Researcher: The surface this antibody Fv covers takes in a helix, neighbouring loops and strands, and the C-terminal stretch of its target, a RelE/StbE family addiction module toxin from Alphaproteobacteria (possibly just one domain of it).

The target is: MRIRATSSAERDLVGIRRYISVDNPRAAQRVVGRIRSSAMRLVDQPEIGRPGERDGTREWVVSGLPYIIVYRVDWTRAEIVLLNVFHGAQDR

The starting Fv is: VH: EVHLQQSGPELVKPGASVKMSCKTSGYTFTDFMMHWMKQSHGKSLEWIGGIITLLDVPTYNQKFKVRATLTVGRSSSTAYMDLRSLTSEDSAVYYCVRVDEESLYAFDVWGAGTTVTVSS VL: DIVLTQSPGSLTVSLGQRATISCRASESVTGNGHTYMHWYQQKPGQSPKLLIYRASILAFGIPARFNGSGSGTDFALTINPVEADDVATYFCQQSLKLPVTFGGGTKLEIK

Backbone model:
């Protein structure tokens, strides 16, 4: 399976990077990098996330980080589609 | 058995600093964030901040950001909080608390607390 | 900051009766299809203990006589029946927005 981020998911990651960079630019890169590398687990385990609130979506909590990946599995195209990345205790 | 062992009580004068510790056992330290709470006698809890233990990345409540520093010793599975420029208003019990991100930031495991007393 | 207002500040009930504690948030604590409200028990001289997370889910080892309900801005913790071991202060907590905030607490006492 291949993994793809929507423009909405990419904007979320830019926002996370920007928020952290105010106080700690090196940490921003590490956090975003960790989110991306954790998302690669979905390639091997597409259904590891729990069912999301919206039909056809799933949610994956990144271990040890305060971020939730919202995604869907497109079985027809053999793709994991990242829809959003939210902070579990952060203003949207 | 998950356990958070906090350092002993501190009696200090105004203007001092304290560094308190939270040694963990019974789980993988870097799989969970560590958070710190303040509770003044007879009052509610205030969130000081949290730290991504895997990456050593802290986030602070703006109220405490100038005076608090969160760090970790990953090899010893220990979290630390350094609190500077203490006043009598800082006399409180300070808790380290493990967060459970899957419960959407419920705090599932609490240390017993470190009592800090600031007296003239 | 999201302010959590608990009522009543203290509550006295008889053994075997129902106790209900309210928590009102200054803005909705529902986001991303989830409710970010949690409840804690703190007995005298002890640290807080998680009772209920995500408004209504019992934490591990918590007896079923504890029940959480509510959505949006209005939440309740119900204890039925109240037992002697329930003498404590109870706090609500939101985790939707930073800073994380707690309610002012409700002391439960038994006649």
């Amino acid at each position: 399976m291949r993994i793809r981020a929507t423009s909405s998911a990419e904007r979320d990651l830019v926002g996370i990077r920007r928020y952290i960079s105010v106080d700690n630019p090196r940490a921003a890169q590490r956090v975003v990098g960790r989110i991306r590398s954790s998302a690669m687990r979905l390639v091997d385990q597409p259904e590891i996330g729990r069912p999301g609130e919206r039909d056809g979506t799933r949610e994956w909590v990144v271990s040890g980080l305060p971020y939730i990946i919202v995604y869907r599995v497109d079985w027809t195209r053999a793709e994991i589609v990242l829809l959003n990345v939210f902070h579990g205790a952060q203003d949207r | 058995e998950v356990h958070l062992q906090q350092s002993g009580p501190e009696l200090v004068k105004p203007g001092a600093s304290v560094k308190m510790s939270c040694k963990t056992s019974g789980y993988t330290f870097t799989d969970f964030m560590m958070h710190w709470m303040k509770q003044s006698h007879g009052k509610s809890l205030e969130w000081i901040g949290g730290i991504i233990t895997l990456l050593d990345v802290p986030t602070y409540n703006q109220k405490f950001k100038v005076r608090a520093t969160l760090t970790v010793g990953r090899s010893s599975s220990t979290a630390y909080m350094d609190l500077r420029s203490l006043t009598s208003e800082d006399s409180a019990v300070y808790y380290c608390v493990r967060v459970d991100e899957e419960s959407l930031y419920a705090f599932d495991v609490w240390g017993a607390g470190t009592t800090v007393t600031v007296s003239s | 900051d999201i302010v959590l207002t608990q009522s009543p500040g203290s509550l006295t009930v008889s053994l075997g009766q129902r106790a209900t504690i309210s928590c009102r948030a200054s803005e909705s604590v529902t986001g991303n299809g989830h409710t970010y409200m949690h409840w804690y028990q703190q007995k005298p001289g002890q640290s807080p203990k998680l009772l209920i997370y995500r408004a209504s889910i019992l934490a591990f080892g918590i007896p079923a006589r504890f029940n959480g309900s509510g959505s949006g801005t209005d939440f309740a913790l119900t204890i039925n029946p109240v037992e002697a071991d329930d003498v404590a202060t109870y706090f609500c907590q939101q985790s939707l927005k930073l800073p994380v905030t707690f309610g002012g607490g409700t002391k439960l006492e038994i006649k």

How do they meet?

Modeller: Every structure and effect here comes from prediction, with no binding measured. H: and L: mark the heavy and light chains, unprefixed residues are the target's, and numbering is sequential along each chain. CDR-H2 lies along the helix from Ala27 to Arg34, all three heavy-chain CDRs gather around Pro66, and CDR-L3 follows Ala89 to Asp91.

Researcher: The first round tries H:Leu104→Pro/L:Thr30→Ser. What happens?

Modeller: Predicted affinity rises sharply, and this becomes the running best. In CDR-H3, H:Leu104 only grazes Arg50 and Ile68, whereas proline nestles against Val61, Pro66, Ile68 and Gly88, and H:Tyr105 gains contact with His87. The rigid ring may shape the loop to this hydrophobic patch. L:30, in CDR-L1, makes no lasting contact either way, though its contribution cannot be separated.

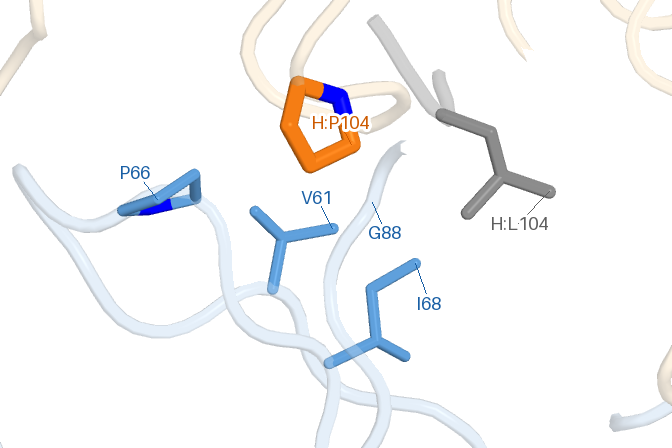
H:Leu104→Pro with Val61, Pro66, Ile68 and Gly88, the old binder overlaid on the new pose; old side chains are gray, new ones orange and target residues blue. Here and below, any dashes link polar atoms that lie close in one sampled model; the text follows the consensus of the predictions, so the two can differ.

Researcher: What about H:Glu102→Asp/L:Leu96→Arg?

Modeller: That is a better predicted binder, and both substitutions carry forward. In CDR-L3, L:96 exchanges a backbone hydrogen bond with Gln90 for packing and a salt bridge with Asp91, a plausible benefit of pairing opposite charges. H:102, in CDR-H3, just brushes Arg50 and Val61 before and after.

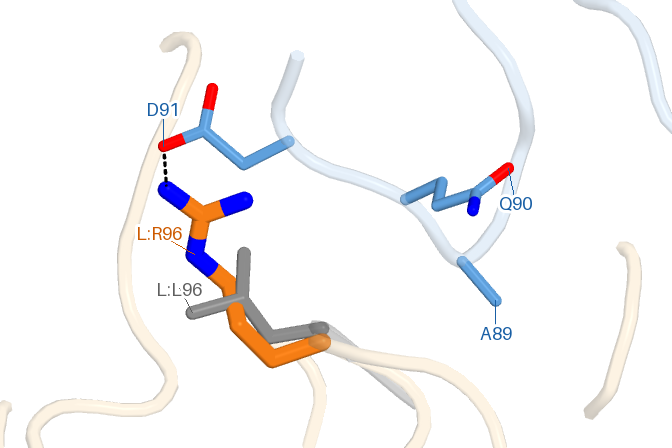
L:Leu96→Arg beside Ala89, Gln90 and Asp91.

Researcher: And L:Val29→Ala/L:Tyr36→Val, in CDR-L1?

Modeller: The pair is predicted to strengthen binding and joins the running best. L:29 has no persistent target contact in either form, and L:36 merely loses a faint touch on Gly88. The contacts do not explain the gain.

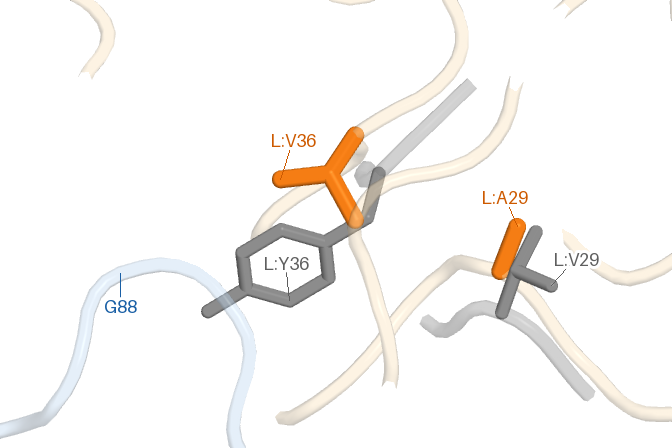
L:Tyr36→Val/L:Val29→Ala, shown with Gly88.

Researcher: How does H:Leu54→Tyr/H:Glu101→Gln/L:Leu98→Trp fare?

Modeller: Predicted affinity falls steeply, so it is dropped. Tryptophan keeps L:Leu98's contacts with His87 and Ala89, and H:101 in CDR-H3 still skims Val61. In CDR-H2, tyrosine adds Leu65 to the existing Arg34 contact, but H:Ile52 loses Pro66, and H:Leu55 loses both Val31 and its hydrogen bond with Arg30. The larger ring may unseat that loop.

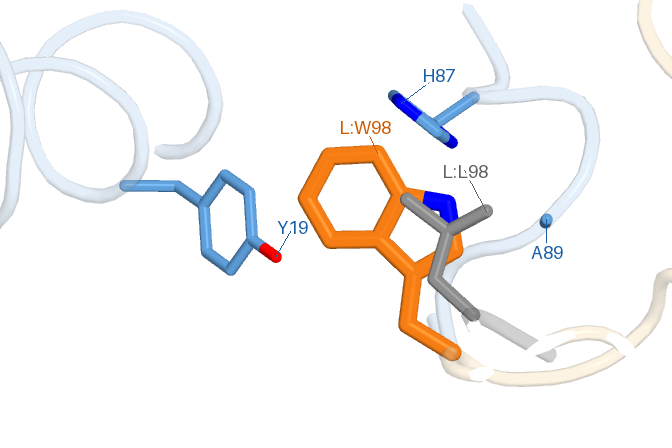
L:Leu98→Trp with Tyr19, His87 and Ala89.

Researcher: Next is H:Asp31→Ile/H:Tyr105→Asp/L:Leu98→Ile.

Modeller: It is a far poorer predicted binder and is set aside. No reliable pose emerges, so the new contacts are unknown. In the running best, H:Asp31 of CDR-H1 bonds backbone to backbone with Gly64, while H:Tyr105 covers Pro66, His87, Gly88 and Ala89. Replacing that broad ring with a small charged group is a likely cost, though the other two substitutions may contribute.

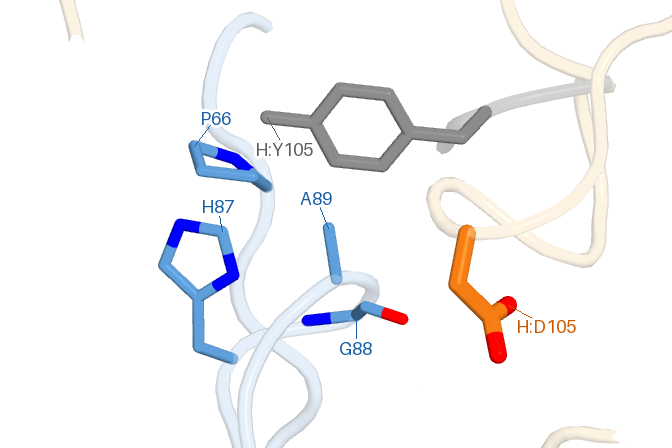
H:Tyr105→Asp with Pro66, His87, Gly88 and Ala89.

Researcher: What does H:Pro104→Leu/H:Tyr105→Phe/L:His34→Phe do?

Modeller: It is predicted to weaken binding greatly, and the running best stands. Leucine reaches the same patch as proline, plus Gly88, so any cost there may lie in loop shape. Phenylalanine at H:105 lacks the hydroxyl and loses Gly88. In CDR-L1, L:34 gives up a hydrogen bond with Arg92 and rests against Glu59, Ile68 and Phe86 instead. None can be singled out.

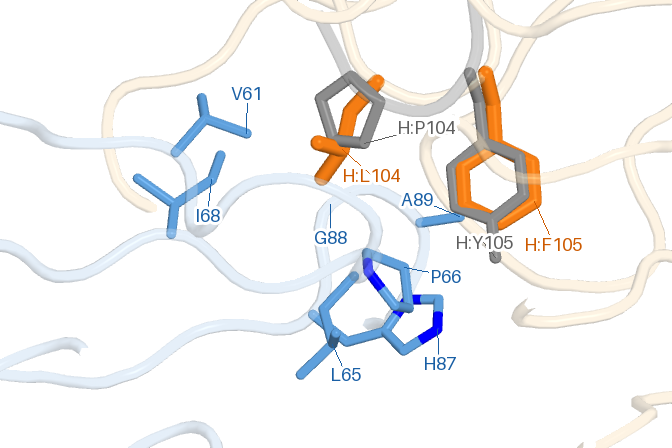
H:Pro104→Leu/H:Tyr105→Phe with Val61, Pro66, Ile68, His87, Gly88 and Ala89.

Researcher: And H:Asp102→Asn/L:Gly31→Asp/L:Leu98→Ser?

Modeller: Predicted affinity drops a long way, and none is kept. Serine preserves the backbone bond to Ala89 but loses leucine's packing with His87 and Ala89, probably being too small and polar. H:102 goes from hydrogen bonding with Arg50 to simply lying against it, and L:31 in CDR-L1, previously clear of the target, grazes Arg92. L:Arg54 gains salt bridges with Glu53 and Glu59, but CDR-H2 loses some helix contact.

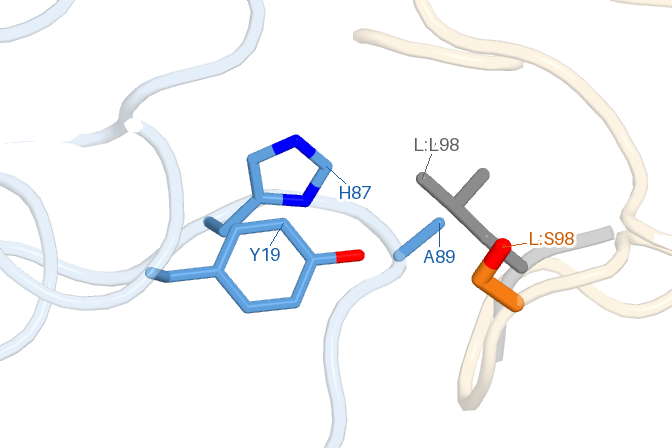
L:Leu98→Ser beside Tyr19, His87 and Ala89.

Researcher: What comes of L:Arg96→Leu/L:Leu98→Ile?

Modeller: This is a poorer predicted binder, so it goes no further. L:96 trades the Asp91 salt bridge for its original backbone bond with Gln90. Isoleucine still sits against His87 and Ala89 but loses the backbone bond to Ala89, perhaps because branching near the main chain alters the fit.

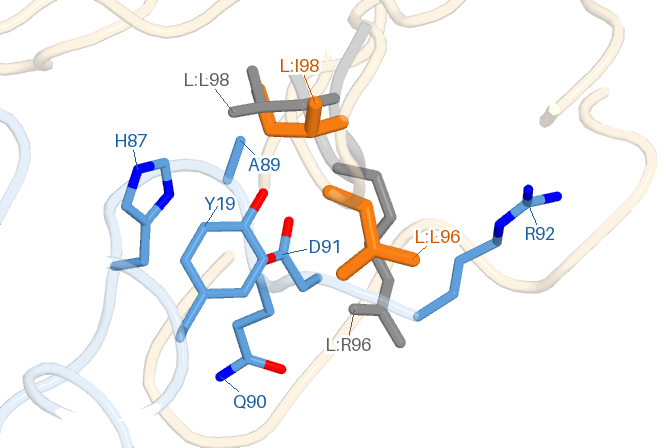
L:Leu98→Ile/L:Arg96→Leu with His87, Ala89, Gln90, Asp91 and Arg92.

Researcher: How about H:Leu54→Phe/L:Arg54→Ala/L:Leu98→Pro?

Modeller: The combination is predicted to weaken binding severely and is discarded. Like tyrosine, phenylalanine at H:54 reaches Leu65 while H:Ile52 and H:Leu55 lose their hold on Pro66, Arg30 and Val31. Proline at L:98, with no backbone NH to donate, keeps only a glancing contact with Ala89. In CDR-L2, alanine removes a positive charge beside Arg50, along with most of that contact; any relief is masked.

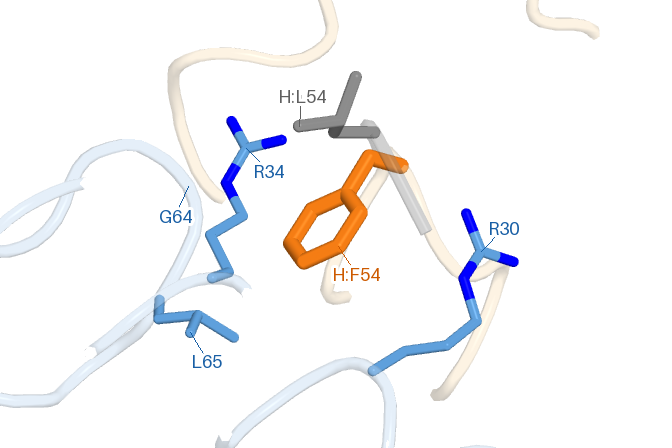
H:Leu54→Phe with Arg30, Arg34, Gly64 and Leu65.

Researcher: And L:Arg96→Leu/L:Leu98→Phe?

Modeller: Predicted affinity falls heavily, leaving the running best unchanged. Again the Asp91 salt bridge gives way to the Gln90 backbone bond, and L:98 keeps its packing but loses the Ala89 hydrogen bond. Only L:98 distinguishes this from the isoleucine variant, which suffers less, so an aromatic ring seems the poorer fit beside His87 and Ala89.

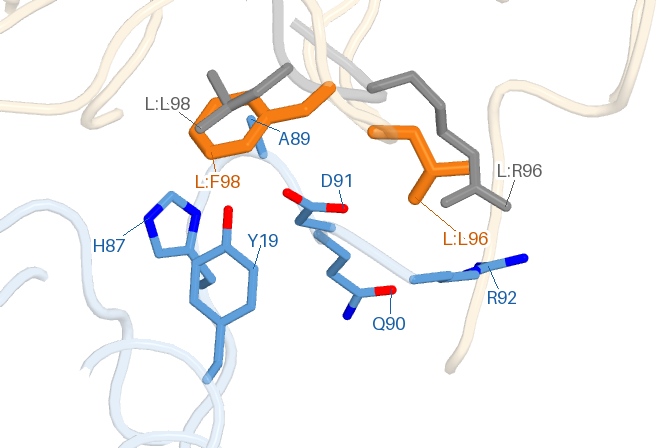
L:Leu98→Phe/L:Arg96→Leu with His87, Ala89, Gln90, Asp91 and Arg92.

Researcher: What happens with H:Leu54→Phe/L:Leu98→Tyr?

Modeller: It is a much poorer predicted binder and is not retained. Tyrosine stays against His87 and Ala89 without the backbone bond. Phenylalanine spreads from Arg34 to Gly64 and Leu65, and CDR-H1 forms new bonds with Arg34, yet the same H:Ile52 and H:Leu55 contacts disappear. That recurring loss suggests a ring at H:54 displaces CDR-H2, although L:98 changes each time too.

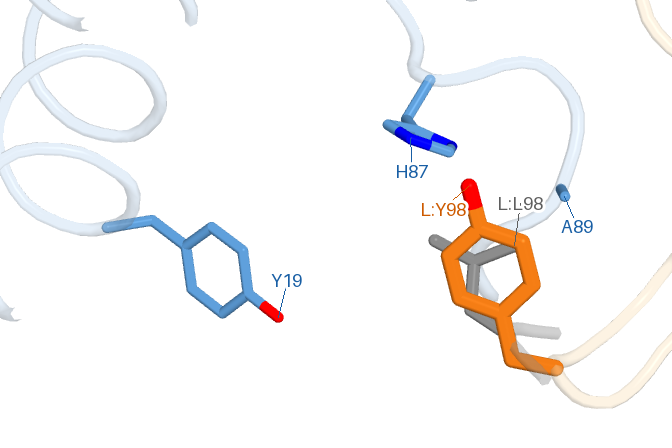
L:Leu98→Tyr with Tyr19, His87 and Ala89.

Researcher: Now H:Pro104→Gly/L:Arg96→Ser.

Modeller: Predicted affinity plunges, and the pair is dropped. The pose is too uncertain to assign contacts. Glycine removes the ring that meets Val61, Pro66 and Ile68 and probably loosens CDR-H3, while serine cannot reproduce the salt bridge with Asp91. Either could matter.

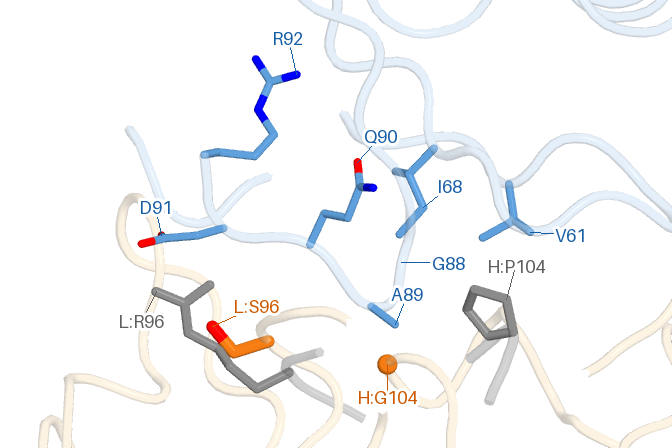
L:Arg96→Ser/H:Pro104→Gly with Val61, Ile68, Gly88, Ala89 and Asp91.

Researcher: What of L:Arg96→His/L:Leu98→Gly?

Modeller: These are predicted to weaken binding and are left behind. Histidine loses Asp91 and only brushes Gly88. Glycine gives up leucine's packing and backbone bond for faint contacts along the C-terminal stretch. CDR-L3 appears to lose its grip, though the penalty is smaller than with the aromatic L:98 variants.

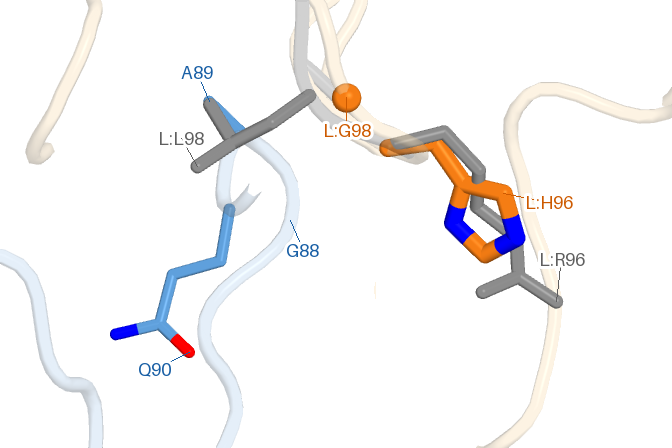
L:Leu98→Gly/L:Arg96→His with Gly88, Ala89 and Gln90, the old binder overlaid on the new pose.

Researcher: And L:Arg96→Asn/L:Leu98→Tyr?

Modeller: The result is a far poorer predicted binder, so the running best holds. Asparagine loses the salt bridge and makes only light contacts. Tyrosine hydrogen bonds to His87, extends to Gln90 and Asp91, and shifts the backbone bond from Ala89 to Gln90. A wider footprint apparently does not mean a better fit.

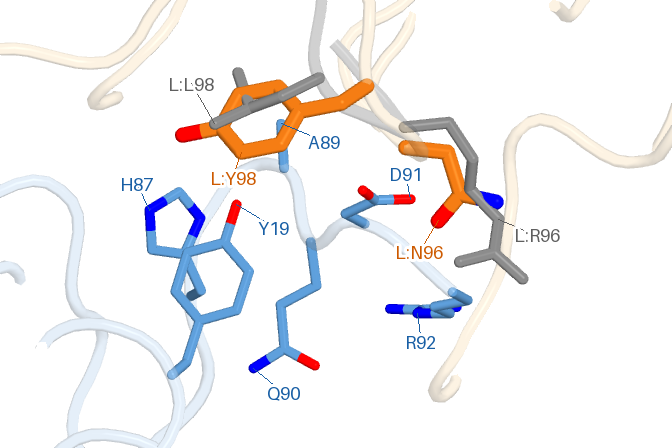
L:Leu98→Tyr/L:Arg96→Asn with His87, Ala89, Gln90, Asp91 and Arg92.

Researcher: How does H:Met33→Trp/H:Glu101→Ala turn out?

Modeller: Predicted affinity is greatly reduced, and neither is kept. There is no trustworthy pose to inspect. In the running best, H:Met33 of CDR-H1 rests on Pro66, where rigid, bulky tryptophan may not fit. H:Glu101 hardly meets Val61, but could support its own loop.

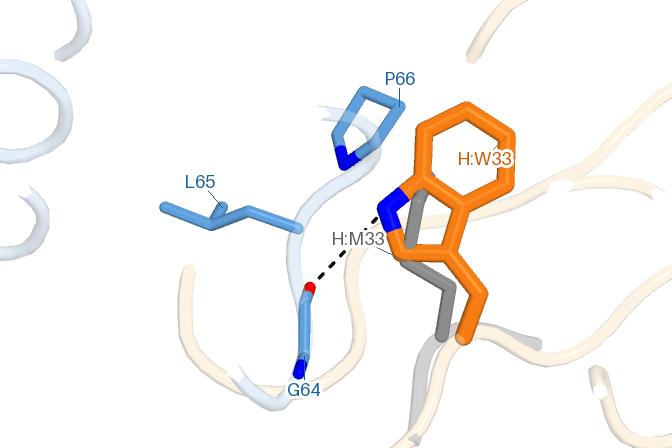
H:Met33→Trp beside Gly64, Leu65 and Pro66.

Researcher: What about L:Ala55→Asn/L:Ile57→Asp/L:Arg96→Leu?

Modeller: This is predicted to strengthen binding and becomes the running best. Leucine gives up the salt bridge but still lies against Asp91 and now bonds to its backbone. L:Ser30 also hydrogen bonds to Asp91, while L:Leu98 loses its backbone bond with Ala89. The two CDR-L2 positions have no steady target contact before or after, so any effect of theirs is presumably indirect. Arginine at L:96 is thus dispensable here, and the earlier losses with leucine may owe more to the accompanying L:98 substitutions.

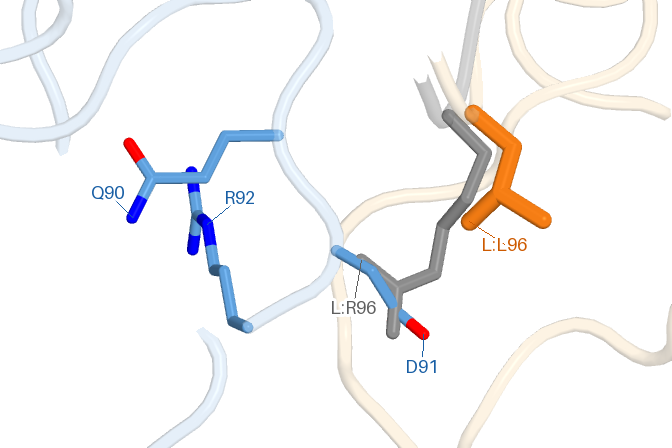
L:Arg96→Leu with Gln90, Asp91 and Arg92.

Researcher: And H:Glu101→Tyr/L:Leu96→Thr?

Modeller: It is a much poorer predicted binder and is dropped, with no dependable pose. Tyrosine puts bulk where glutamate only skims Val61, and shorter threonine may disturb the fit against Asp91. Which matters more is unresolved.

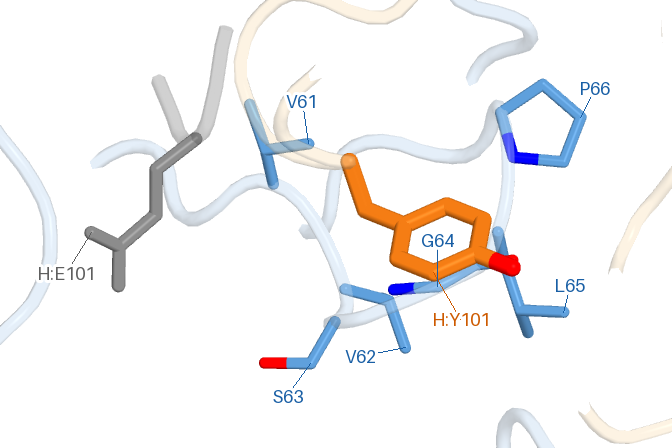
H:Glu101→Tyr with Val61 through Pro66, the variant overlaid on the earlier design's pose.

Researcher: Which design comes out best overall?

Modeller: The one from round sixteen, a far better predicted binder than the start, with a confidently modelled interface. It carries H:Glu102→Asp/H:Leu104→Pro/L:Val29→Ala/L:Thr30→Ser/L:Tyr36→Val/L:Ala55→Asn/L:Ile57→Asp, with L:96 back at leucine.

Its sequence is: VH: EVHLQQSGPELVKPGASVKMSCKTSGYTFTDFMMHWMKQSHGKSLEWIGGIITLLDVPTYNQKFKVRATLTVGRSSSTAYMDLRSLTSEDSAVYYCVRVDEDSPYAFDVWGAGTTVTVSS VL: DIVLTQSPGSLTVSLGQRATISCRASESASGNGHTVMHWYQQKPGQSPKLLIYRNSDLAFGIPARFNGSGSGTDFALTINPVEADDVATYFCQQSLKLPVTFGGGTKLEIK

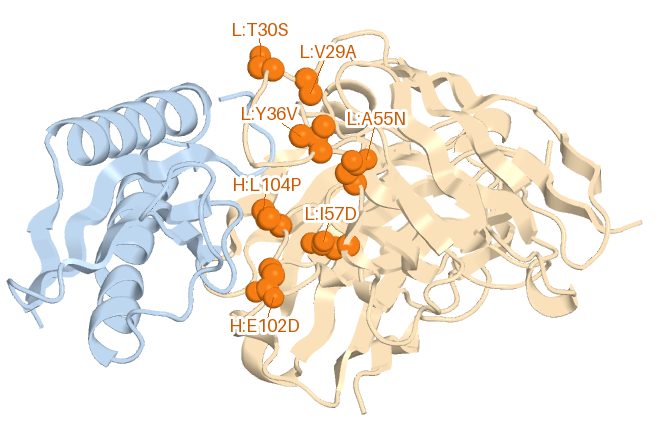
The final complex, with the target pale blue, the binder pale orange and side chains that differ from the start as orange spheres.

Researcher: So what does this target want from a binder?

Modeller: The predictions favor close hydrophobic packing around Pro66: compact, rigid H:Pro104 against Val61 and Ile68, aromatic H:Tyr105 spanning to Ala89 and hydrogen bonding with His87, and H:Met33 and H:Ile52 alongside. On the helix they favor aliphatic side chains, with H:Leu54 at Arg34, H:Leu55 at Val31 and H:Val57 at Ala27. Polar anchors come from H:Asp31's backbone at Gly64 and framework H:Lys65's salt bridge with Asp23.

Along the C-terminal stretch, they favor leucine at L:98 against His87 and Ala89, and a partner for Asp91, either L:Arg96 or L:Leu96 together with L:Ser30.

They disfavor rings at H:54, extra bulk at H:33, and replacing H:Glu101, H:Pro104, H:Tyr105 or L:Leu98, with aromatics at L:98 faring consistently badly. Since every round combines substitutions, these preferences remain inferences, firmest where a pattern recurs.